# Side-chain replacements in a nanobody designed against a YdhG-like protein

A loop isoleucine is the landmark of this site on a YdhG-like domain-containing protein from Bacteroidota. Five side chains of the starting nanobody gathered around it in the model, while others reached a nearby helix. All structures and binding outcomes described here came from computation, and none was measured experimentally.

Target sequence: MNNQVTEYIENAPIEQKEMMKIIRELIHQNVPNLIEEFKWNRPVFKTTKDFAYFQVNKNYLTLGFSMDIDKIIDPKNKLEGTGKTMRHIKLKHTTEIDRTELKTWFLAITNN

Starting nanobody sequence: EVQLVESGGGLVQAGGSLRLSCVASGITIEGLLLAWYRQPPGNERDWVATIGKRLILYADSVKGRFTVSRDNAKNTLYLQMNSLEPEDTATYYCWDQASKIWGQGTLVTVSS

The two are predicted to dock like this:
Amino acid sequence: MNNQVTEYIENAPIEQKEMMKIIRELIHQNVPNLIEEFKWNRPVFKTTKDFAYFQVNKNYLTLGFSMDIDKIIDPKNKLEGTGKTMRHIKLKHTTEIDRTELKTWFLAITNN
Amino acid sequence: EVQLVESGGGLVQAGGSLRLSCVASGITIEGLLLAWYRQPPGNERDWVATIGKRLILYADSVKGRFTVSRDNAKNTLYLQMNSLEPEDTATYYCWDQASKIWGQGTLVTVSS
């Protein structure tokens, strides 16, 4: 657990704080050899390279994906972004977190 | 036109086995990111398994019981389902991430 990441989460508005706590735990449970970093003024998660990040916004949390995004199964078409290497989702409430779906995405993008 | 056609569903007693097939046409499945989903009666579609070039993932509820595979020569995705339980009762769908196409589904009913 990185202290700067913890502080970022604890200082967020209550809904984004709870969402980040849920997702942070999900990443730790499913991604071996996970490293947390704080850079570009936000939490970043990495293995061999950066694969995800948090960004707190006024009314939503951005959960970004920055590695192997072509391995993500997304039949509900939740992923936003038009670049080659990055996608993101926007979350307003903890009820929008599909834990099975996100687990699947983290497993896929961090699999060798 | 891309099509996915599931087959192999039916009525089976608890503890039994079934093998589902998903025959693809209009695409070559070798190397593609494919998935099985299931929709229990009155519920949303739930992820079951994913198969990619170097990726095989399973939902926790089916690990050790279900095996996803593909036969490139037959252009067919398979789901081998062993030790079936009544909660496995659902319509099973295959999904191709690249074309964003669902199959029409095959019904599996597991009786106790």

Residues are numbered sequentially along each chain, without an antibody numbering scheme. The isoleucine is target Ile73, in a loop running from Ile72 to Asn77. Target Asp70 and Lys71 lie in a helical stretch just before it, and a second helix presents Lys103, Thr104, Leu107 and Ala108, followed by Asn111. Each variant carried one replacement in the binder and was compared with the best design so far.

## 1. Leu57→Phe

Replacing Leu57 with Phe in the binder's CDR2 decreased predicted affinity sharply. The leucine had rested against target Leu107 and Ala108, a nonpolar patch on the helix, whereas the variant could not be placed reliably on the target. Phenylalanine is also hydrophobic, so its larger, flat ring probably fitted the patch poorly. The starting design was retained.

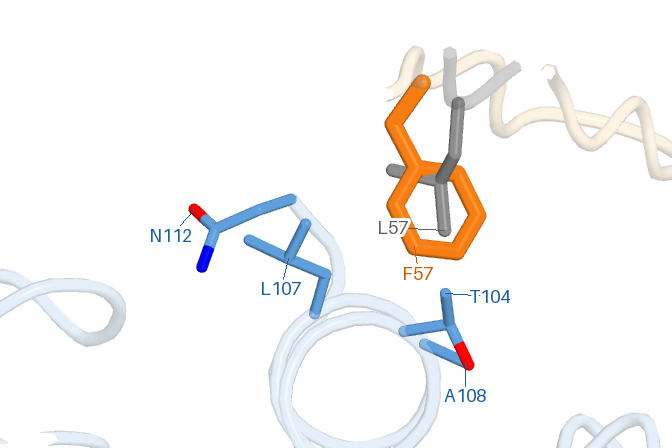
Binder Leu57→Phe near target Thr104, Leu107 and Ala108, with the old side chain in gray, the new one in orange and target residues in blue. These views use one predicted model apiece and draw its polar contacts as dashes; only those that persist from model to model count as bonds in the text.

## 2. Leu55→Gly

Leu55→Gly, also in CDR2, was predicted to be strongly deleterious and was discarded. Leu55 had covered target Ala108 and Asn111 at the end of the helix, and without it no dependable binding arrangement emerged. Glycine removes the side chain and loosens the backbone, and either effect could have weakened this edge of the interface.

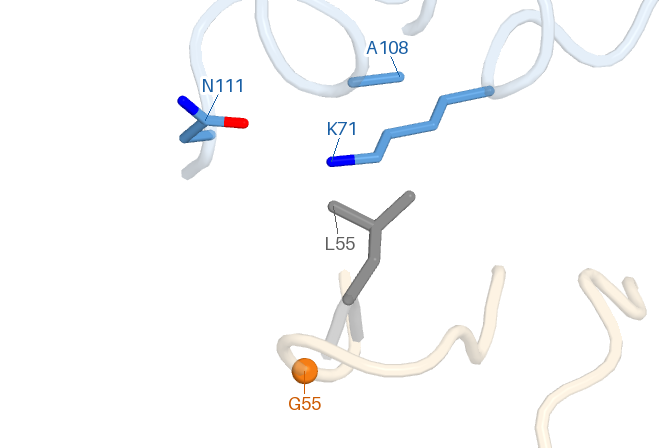
Binder Leu55→Gly beside target Lys71, Ala108 and Asn111.

## 3. Leu55→Ile

With Leu55→Ile, predicted affinity was essentially unchanged. Isoleucine kept the contact with target Ala108 but lost that with Asn111, and the salt bridge between binder Glu44 and target Lys76 also disappeared. Neither lost contact therefore seemed essential, and a nonpolar side chain of similar size against Ala108 appeared sufficient. As there was no gain, leucine stayed.

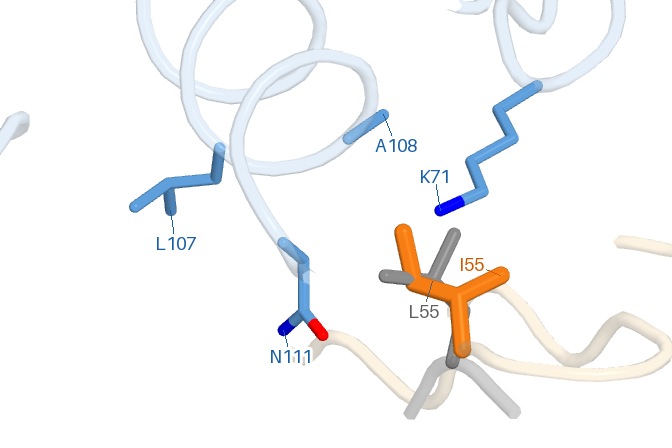
Binder Leu55→Ile with target Lys71, Leu107, Ala108 and Asn111.

## 4. Leu33→Asp

The CDR1 replacement Leu33→Asp was expected to hurt binding severely and was not kept. Leu33 had lain against target Lys71 and Ile73, but the aspartate variant gave no trustworthy complex. Although a carboxylate can pair with lysine, it is a poor partner for isoleucine or for the hydrocarbon stem of a lysine, which may explain the loss.

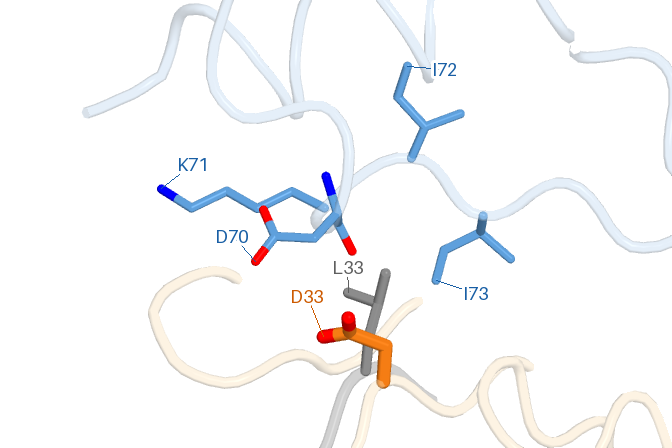
Binder Leu33→Asp next to target Asp70, Lys71, Ile72 and Ile73.

## 5. Leu33→Ile

Predicted affinity also fell steeply with Leu33→Ile, so leucine remained. The packing against target Lys71 and Ile73 gave way to an uncertain placement of the whole binder. Isoleucine matches leucine in size and is similarly hydrophobic, but it branches closer to the backbone. Shape thus appeared to matter here, in contrast to position 55, which had accepted the same exchange.

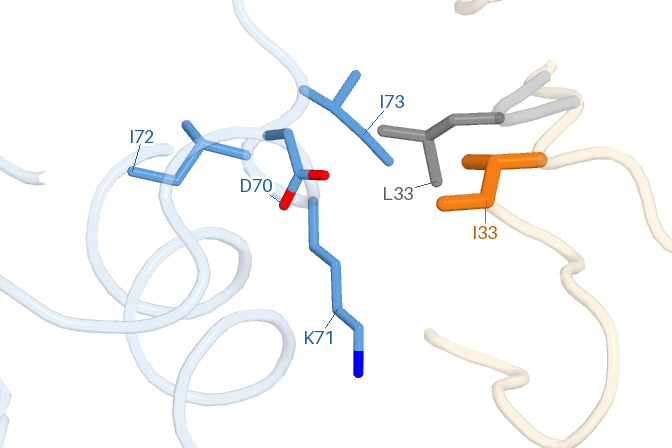
Binder Leu33→Ile alongside target residues Asp70 to Ile73.

## 6. Trp95→Ser

Trp95→Ser, at the base of CDR3, was predicted to be highly deleterious and was dropped. The tryptophan had spanned target Ile73 and Pro75, and the serine variant had no well-defined position on the target. A small hydroxyl side chain cannot replace the broad face of an indole, so these two nonpolar loop residues probably lost much of their cover.

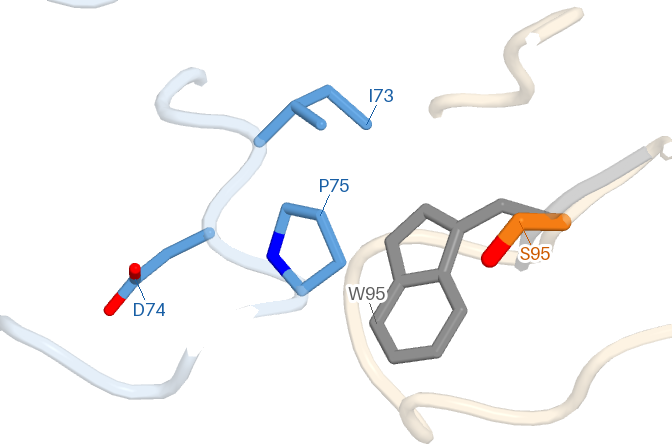
Binder Trp95→Ser, overlaid on the earlier design's pose, with target Ile73, Asp74 and Pro75.

## 7. Gln97→Glu

Gln97→Glu in CDR3 increased predicted affinity. Like glutamine, the glutamate lay against target Ile73 and formed a hydrogen bond to the backbone of Asp74. The difference appeared nearby, where binder Lys100 gained its own hydrogen bond to the Asp74 backbone. The new negative charge may have helped to position that lysine while the similar shape preserved the existing fit. This variant became the best design so far, and Glu97 was carried forward.

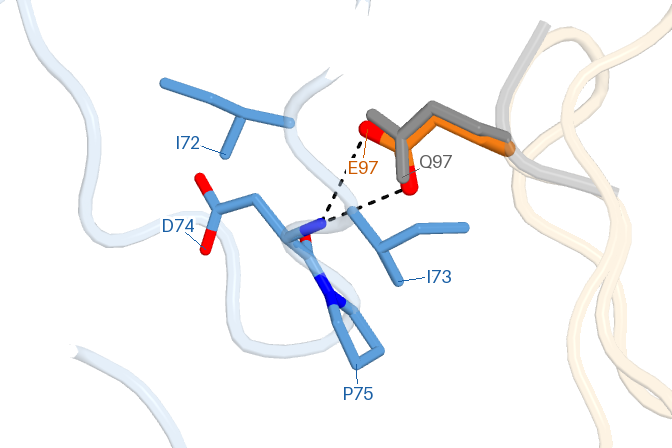
Binder Gln97→Glu at the target loop residues Ile72, Ile73, Asp74 and Pro75.

## 8. Thr50→Ser

Thr50→Ser in CDR2 was expected to hurt binding and was set aside. Threonine had only grazed target Ile73 and Thr104, and serine kept just the faint contact with Ile73. Binder Trp95 also ceased to pack against Ile73. The threonine methyl group may therefore have supported the nonpolar cluster around the isoleucine, despite making little direct contact.

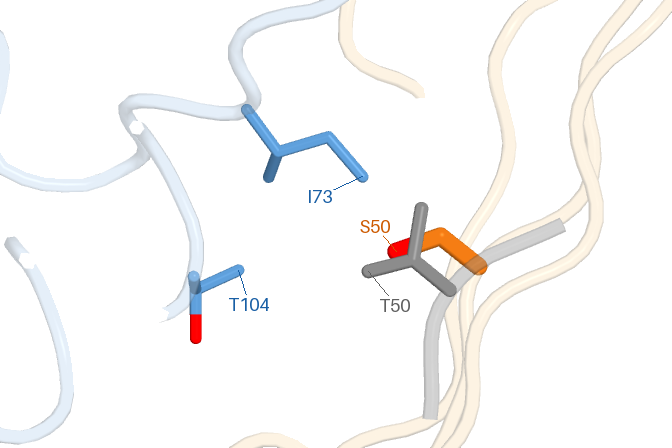
Binder Thr50→Ser with target Ile73 and Thr104.

## 9. Leu57→Asp

A large decrease in predicted affinity followed Leu57→Asp, which was rejected. Where leucine had fitted against target Leu107 and Ala108, aspartate yielded no credible bound model. Neither of those side chains can compensate a carboxylate for leaving water. Together with the phenylalanine result, this suggested that the patch called for both nonpolar character and a leucine-like shape.

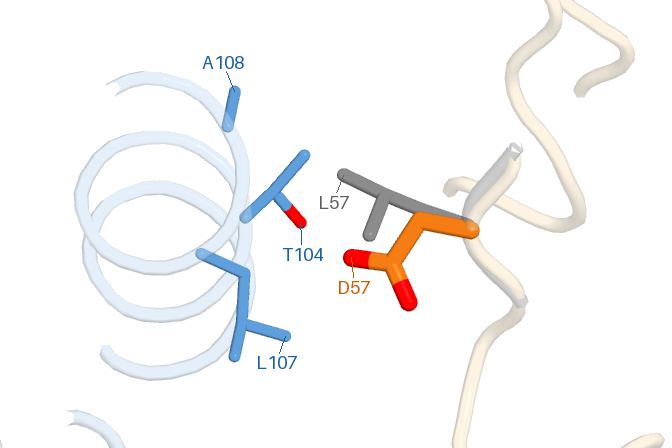
Binder Leu57→Asp, superimposed on the earlier design's pose, near target Thr104, Leu107 and Ala108.

## 10. Lys100→Ile

Lys100→Ile in CDR3 was predicted to be very deleterious, and lysine was kept. It had supplied the recently gained hydrogen bond to the backbone of target Asp74, whereas the isoleucine variant could not be positioned with confidence. Isoleucine is shorter and has neither a charge nor a side-chain donor, so it was probably unsuited to this polar part of the loop.

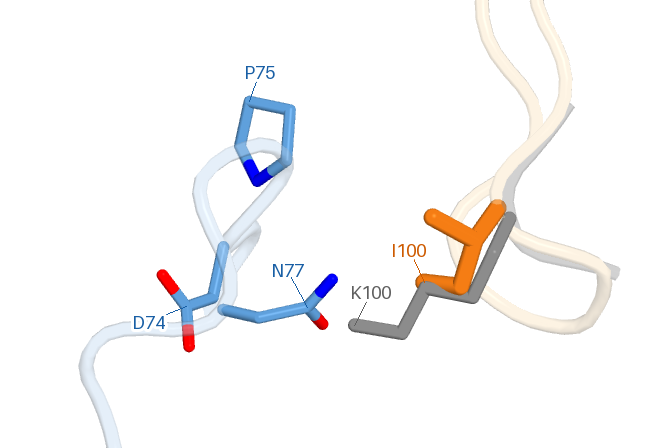
Binder Lys100→Ile, placed on the earlier design's pose, with target Asp74, Pro75 and Asn77.

## 11. Leu55→Trp

Predicted affinity decreased with Leu55→Trp, and the replacement was not adopted. Tryptophan contacted target Ala108 and Asn111 as leucine had, but binder Lys100 lost its hydrogen bond to the Asp74 backbone. The bulky ring may have shifted the binder enough to disturb that separate contact. Across the variants at position 55, a medium-sized aliphatic side chain seemed the best fit.

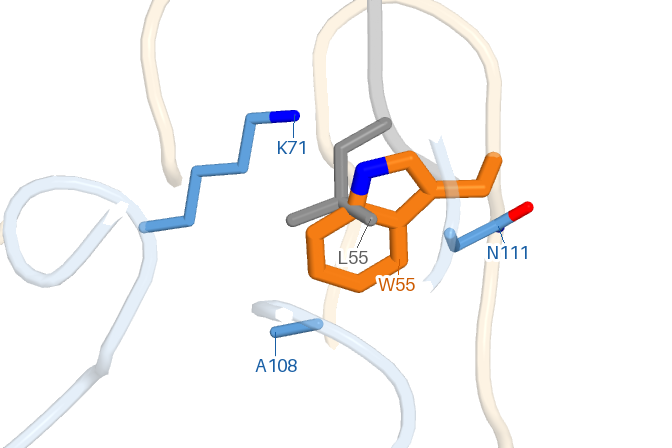
Binder Leu55→Trp near target Lys71, Ala108 and Asn111.

## 12. Thr50→Arg

Thr50→Arg was predicted to be deleterious, leaving threonine in place. In exchange for threonine's marginal contacts, arginine packed against target Ile73 and formed a hydrogen bond to the backbone of Lys71. However, three other contacts vanished: binder Leu57 with target Ala108, binder Trp95 with target Ile73, and binder Lys100 with the target Asp74 backbone. The long side chain apparently made its own contacts at the expense of the surrounding fit.

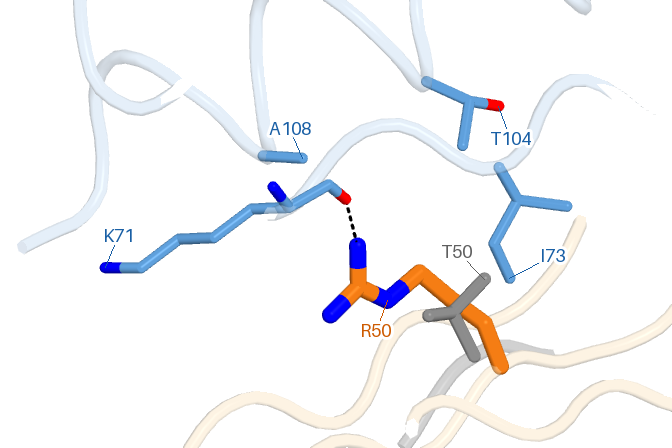
Binder Thr50→Arg among target Lys71, Ile73, Thr104 and Ala108.

## 13. Leu33→Asn

Leu33→Asn lowered predicted affinity greatly and was abandoned. The leucine contacts with target Lys71 and Ile73 had no reliable counterpart, because the variant's placement was uncertain. Asparagine resembles aspartate but is neutral, so negative charge alone was unlikely to explain the earlier result. Both polar side chains probably offered too little nonpolar surface.

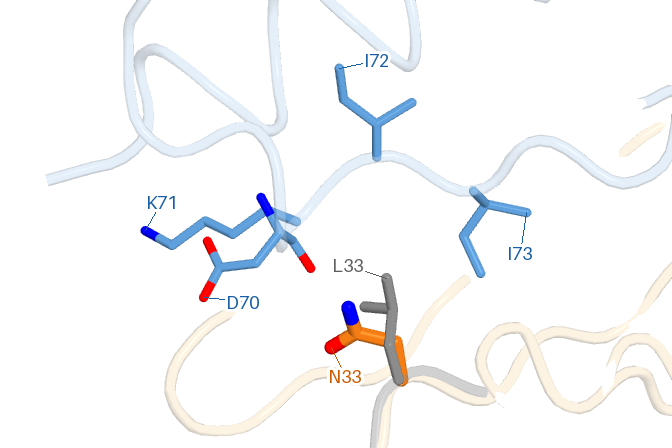
Binder Leu33→Asn, overlaid on the earlier design's pose, beside target residues Asp70 to Ile73.

## 14. Glu97→Pro

Glu97→Pro was expected to hurt binding badly, so glutamate stayed. Glu97 had touched target Ile73 and hydrogen-bonded to the Asp74 backbone, but no convincing complex was obtained with proline. Proline lacks both a polar side chain and a backbone NH, and its ring restricts the chain. It may have removed the hydrogen bond, distorted CDR3, or both.

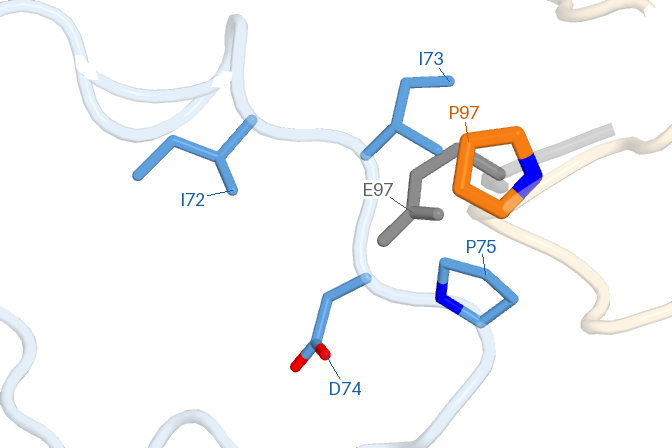
Binder Glu97→Pro, superimposed on the earlier design's pose, with target residues Ile72 to Pro75.

## 15. Glu97→Arg

For Glu97→Arg, the predicted effect was strongly deleterious, and the variant was discarded. Glutamate's contacts with target Ile73 and Asp74 could not be confirmed for arginine, as the bound arrangement was poorly defined. Arginine is longer, reverses the charge close to binder Lys100, and donates hydrogen bonds through its side chain instead of accepting them. Any of these differences could explain why glutamine and glutamate fared better.

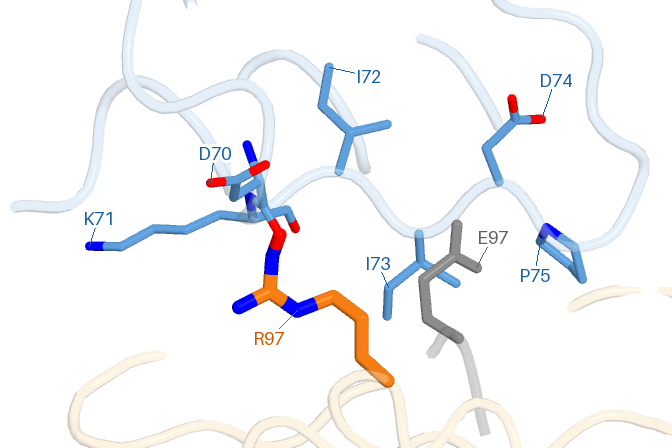
Binder Glu97→Arg along target residues Asp70 to Pro75.

## 16. Leu33→Phe

Leu33→Phe caused a steep drop in predicted affinity and was not retained. Leucine had fitted against target Lys71 and Ile73, whereas phenylalanine left the binder without a reliable position. The aromatic ring may have been too large for the space. With polar, differently branched and larger side chains all disfavored, position 33 appeared to depend closely on leucine's shape and hydrophobicity.

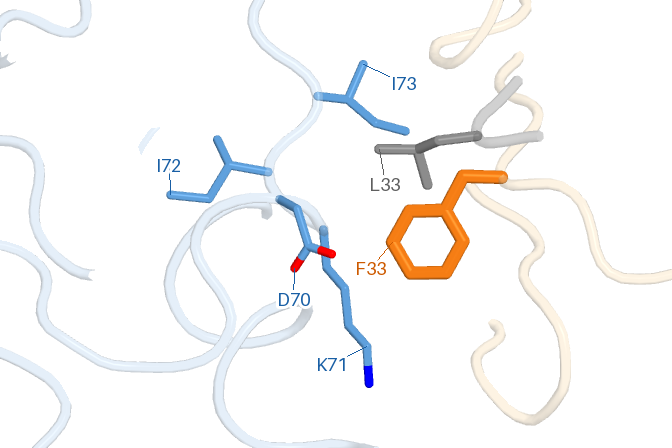
Binder Leu33→Phe facing target Asp70, Lys71, Ile72 and Ile73.

## 17. Arg54→Gly

The CDR2 replacement Arg54→Gly was predicted to be beneficial. Arginine had only brushed target Asn111, and glycine made no consistent contact with the target. Instead, the neighboring binder Lys53 came to lie against target Asp70 and formed a salt bridge with it. Glycine's backbone freedom, or the removal of an adjacent bulky positive side chain, may have let the lysine reach the aspartate. The replacement was kept.

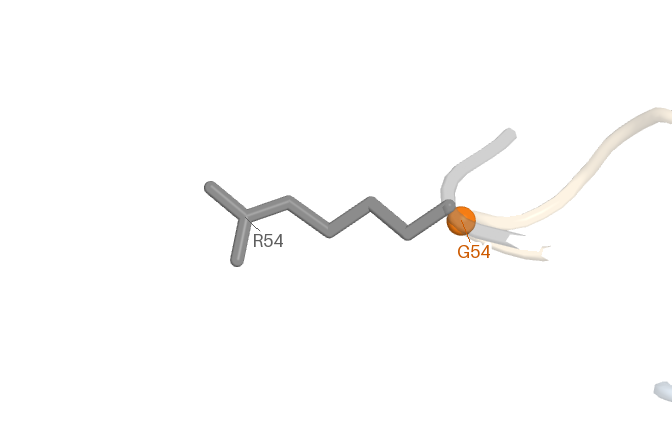
Binder Arg54→Gly, with no target residue close enough to be drawn.

## The final design

The best design overall combined Gln97→Glu and Arg54→Gly. Its predicted affinity was far higher than that of the starting nanobody, and its interface was modelled with confidence.

Final nanobody sequence: EVQLVESGGGLVQAGGSLRLSCVASGITIEGLLLAWYRQPPGNERDWVATIGKGLILYADSVKGRFTVSRDNAKNTLYLQMNSLEPEDTATYYCWDEASKIWGQGTLVTVSS

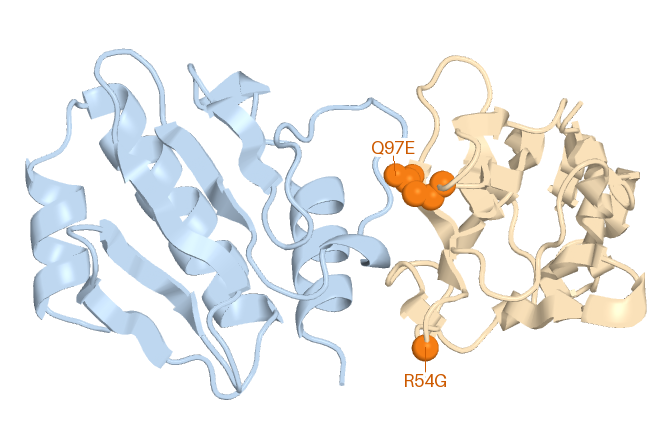
The whole final complex, with the target in pale blue, the binder in pale orange and the side chains that differ from the start as orange spheres.

## What the predictions favored at this site

The predictions favored close nonpolar cover of target Ile73 and Pro75. Binder Leu33 packed against Lys71 and Ile73, Tyr37 and Trp95 spanned Ile73 and Pro75, and Trp102 added to the cover of Pro75. Position 33 accepted none of the four alternatives to leucine, and position 95 did not tolerate serine. Threonine at position 50 was preferred to both a smaller and a much longer side chain.

On the target helix, medium-sized aliphatic side chains were favored: leucine at binder position 57 against Leu107 and Ala108, and leucine or isoleucine at position 55 against Ala108. Binder Trp47 covered target Thr104, and binder Asp60 paired with target Lys103, although these positions, like Tyr37 and Trp102, were never varied.

Polar contacts completed the modelled interface. Binder Glu97 and Lys100 both hydrogen-bonded to the backbone of target Asp74, and binder Lys53 paired with target Asp70 once position 54 was glycine. Both predicted gains coincided with a nearby lysine forming a new contact, so a replacement's neighbors mattered in judging it.

The predictions argued against polar or aromatic residues at binder positions 33 and 57, glycine or tryptophan at 55, proline or arginine at 97, and isoleucine at 100. They also disfavored added bulk that made local contacts while disrupting others across the interface.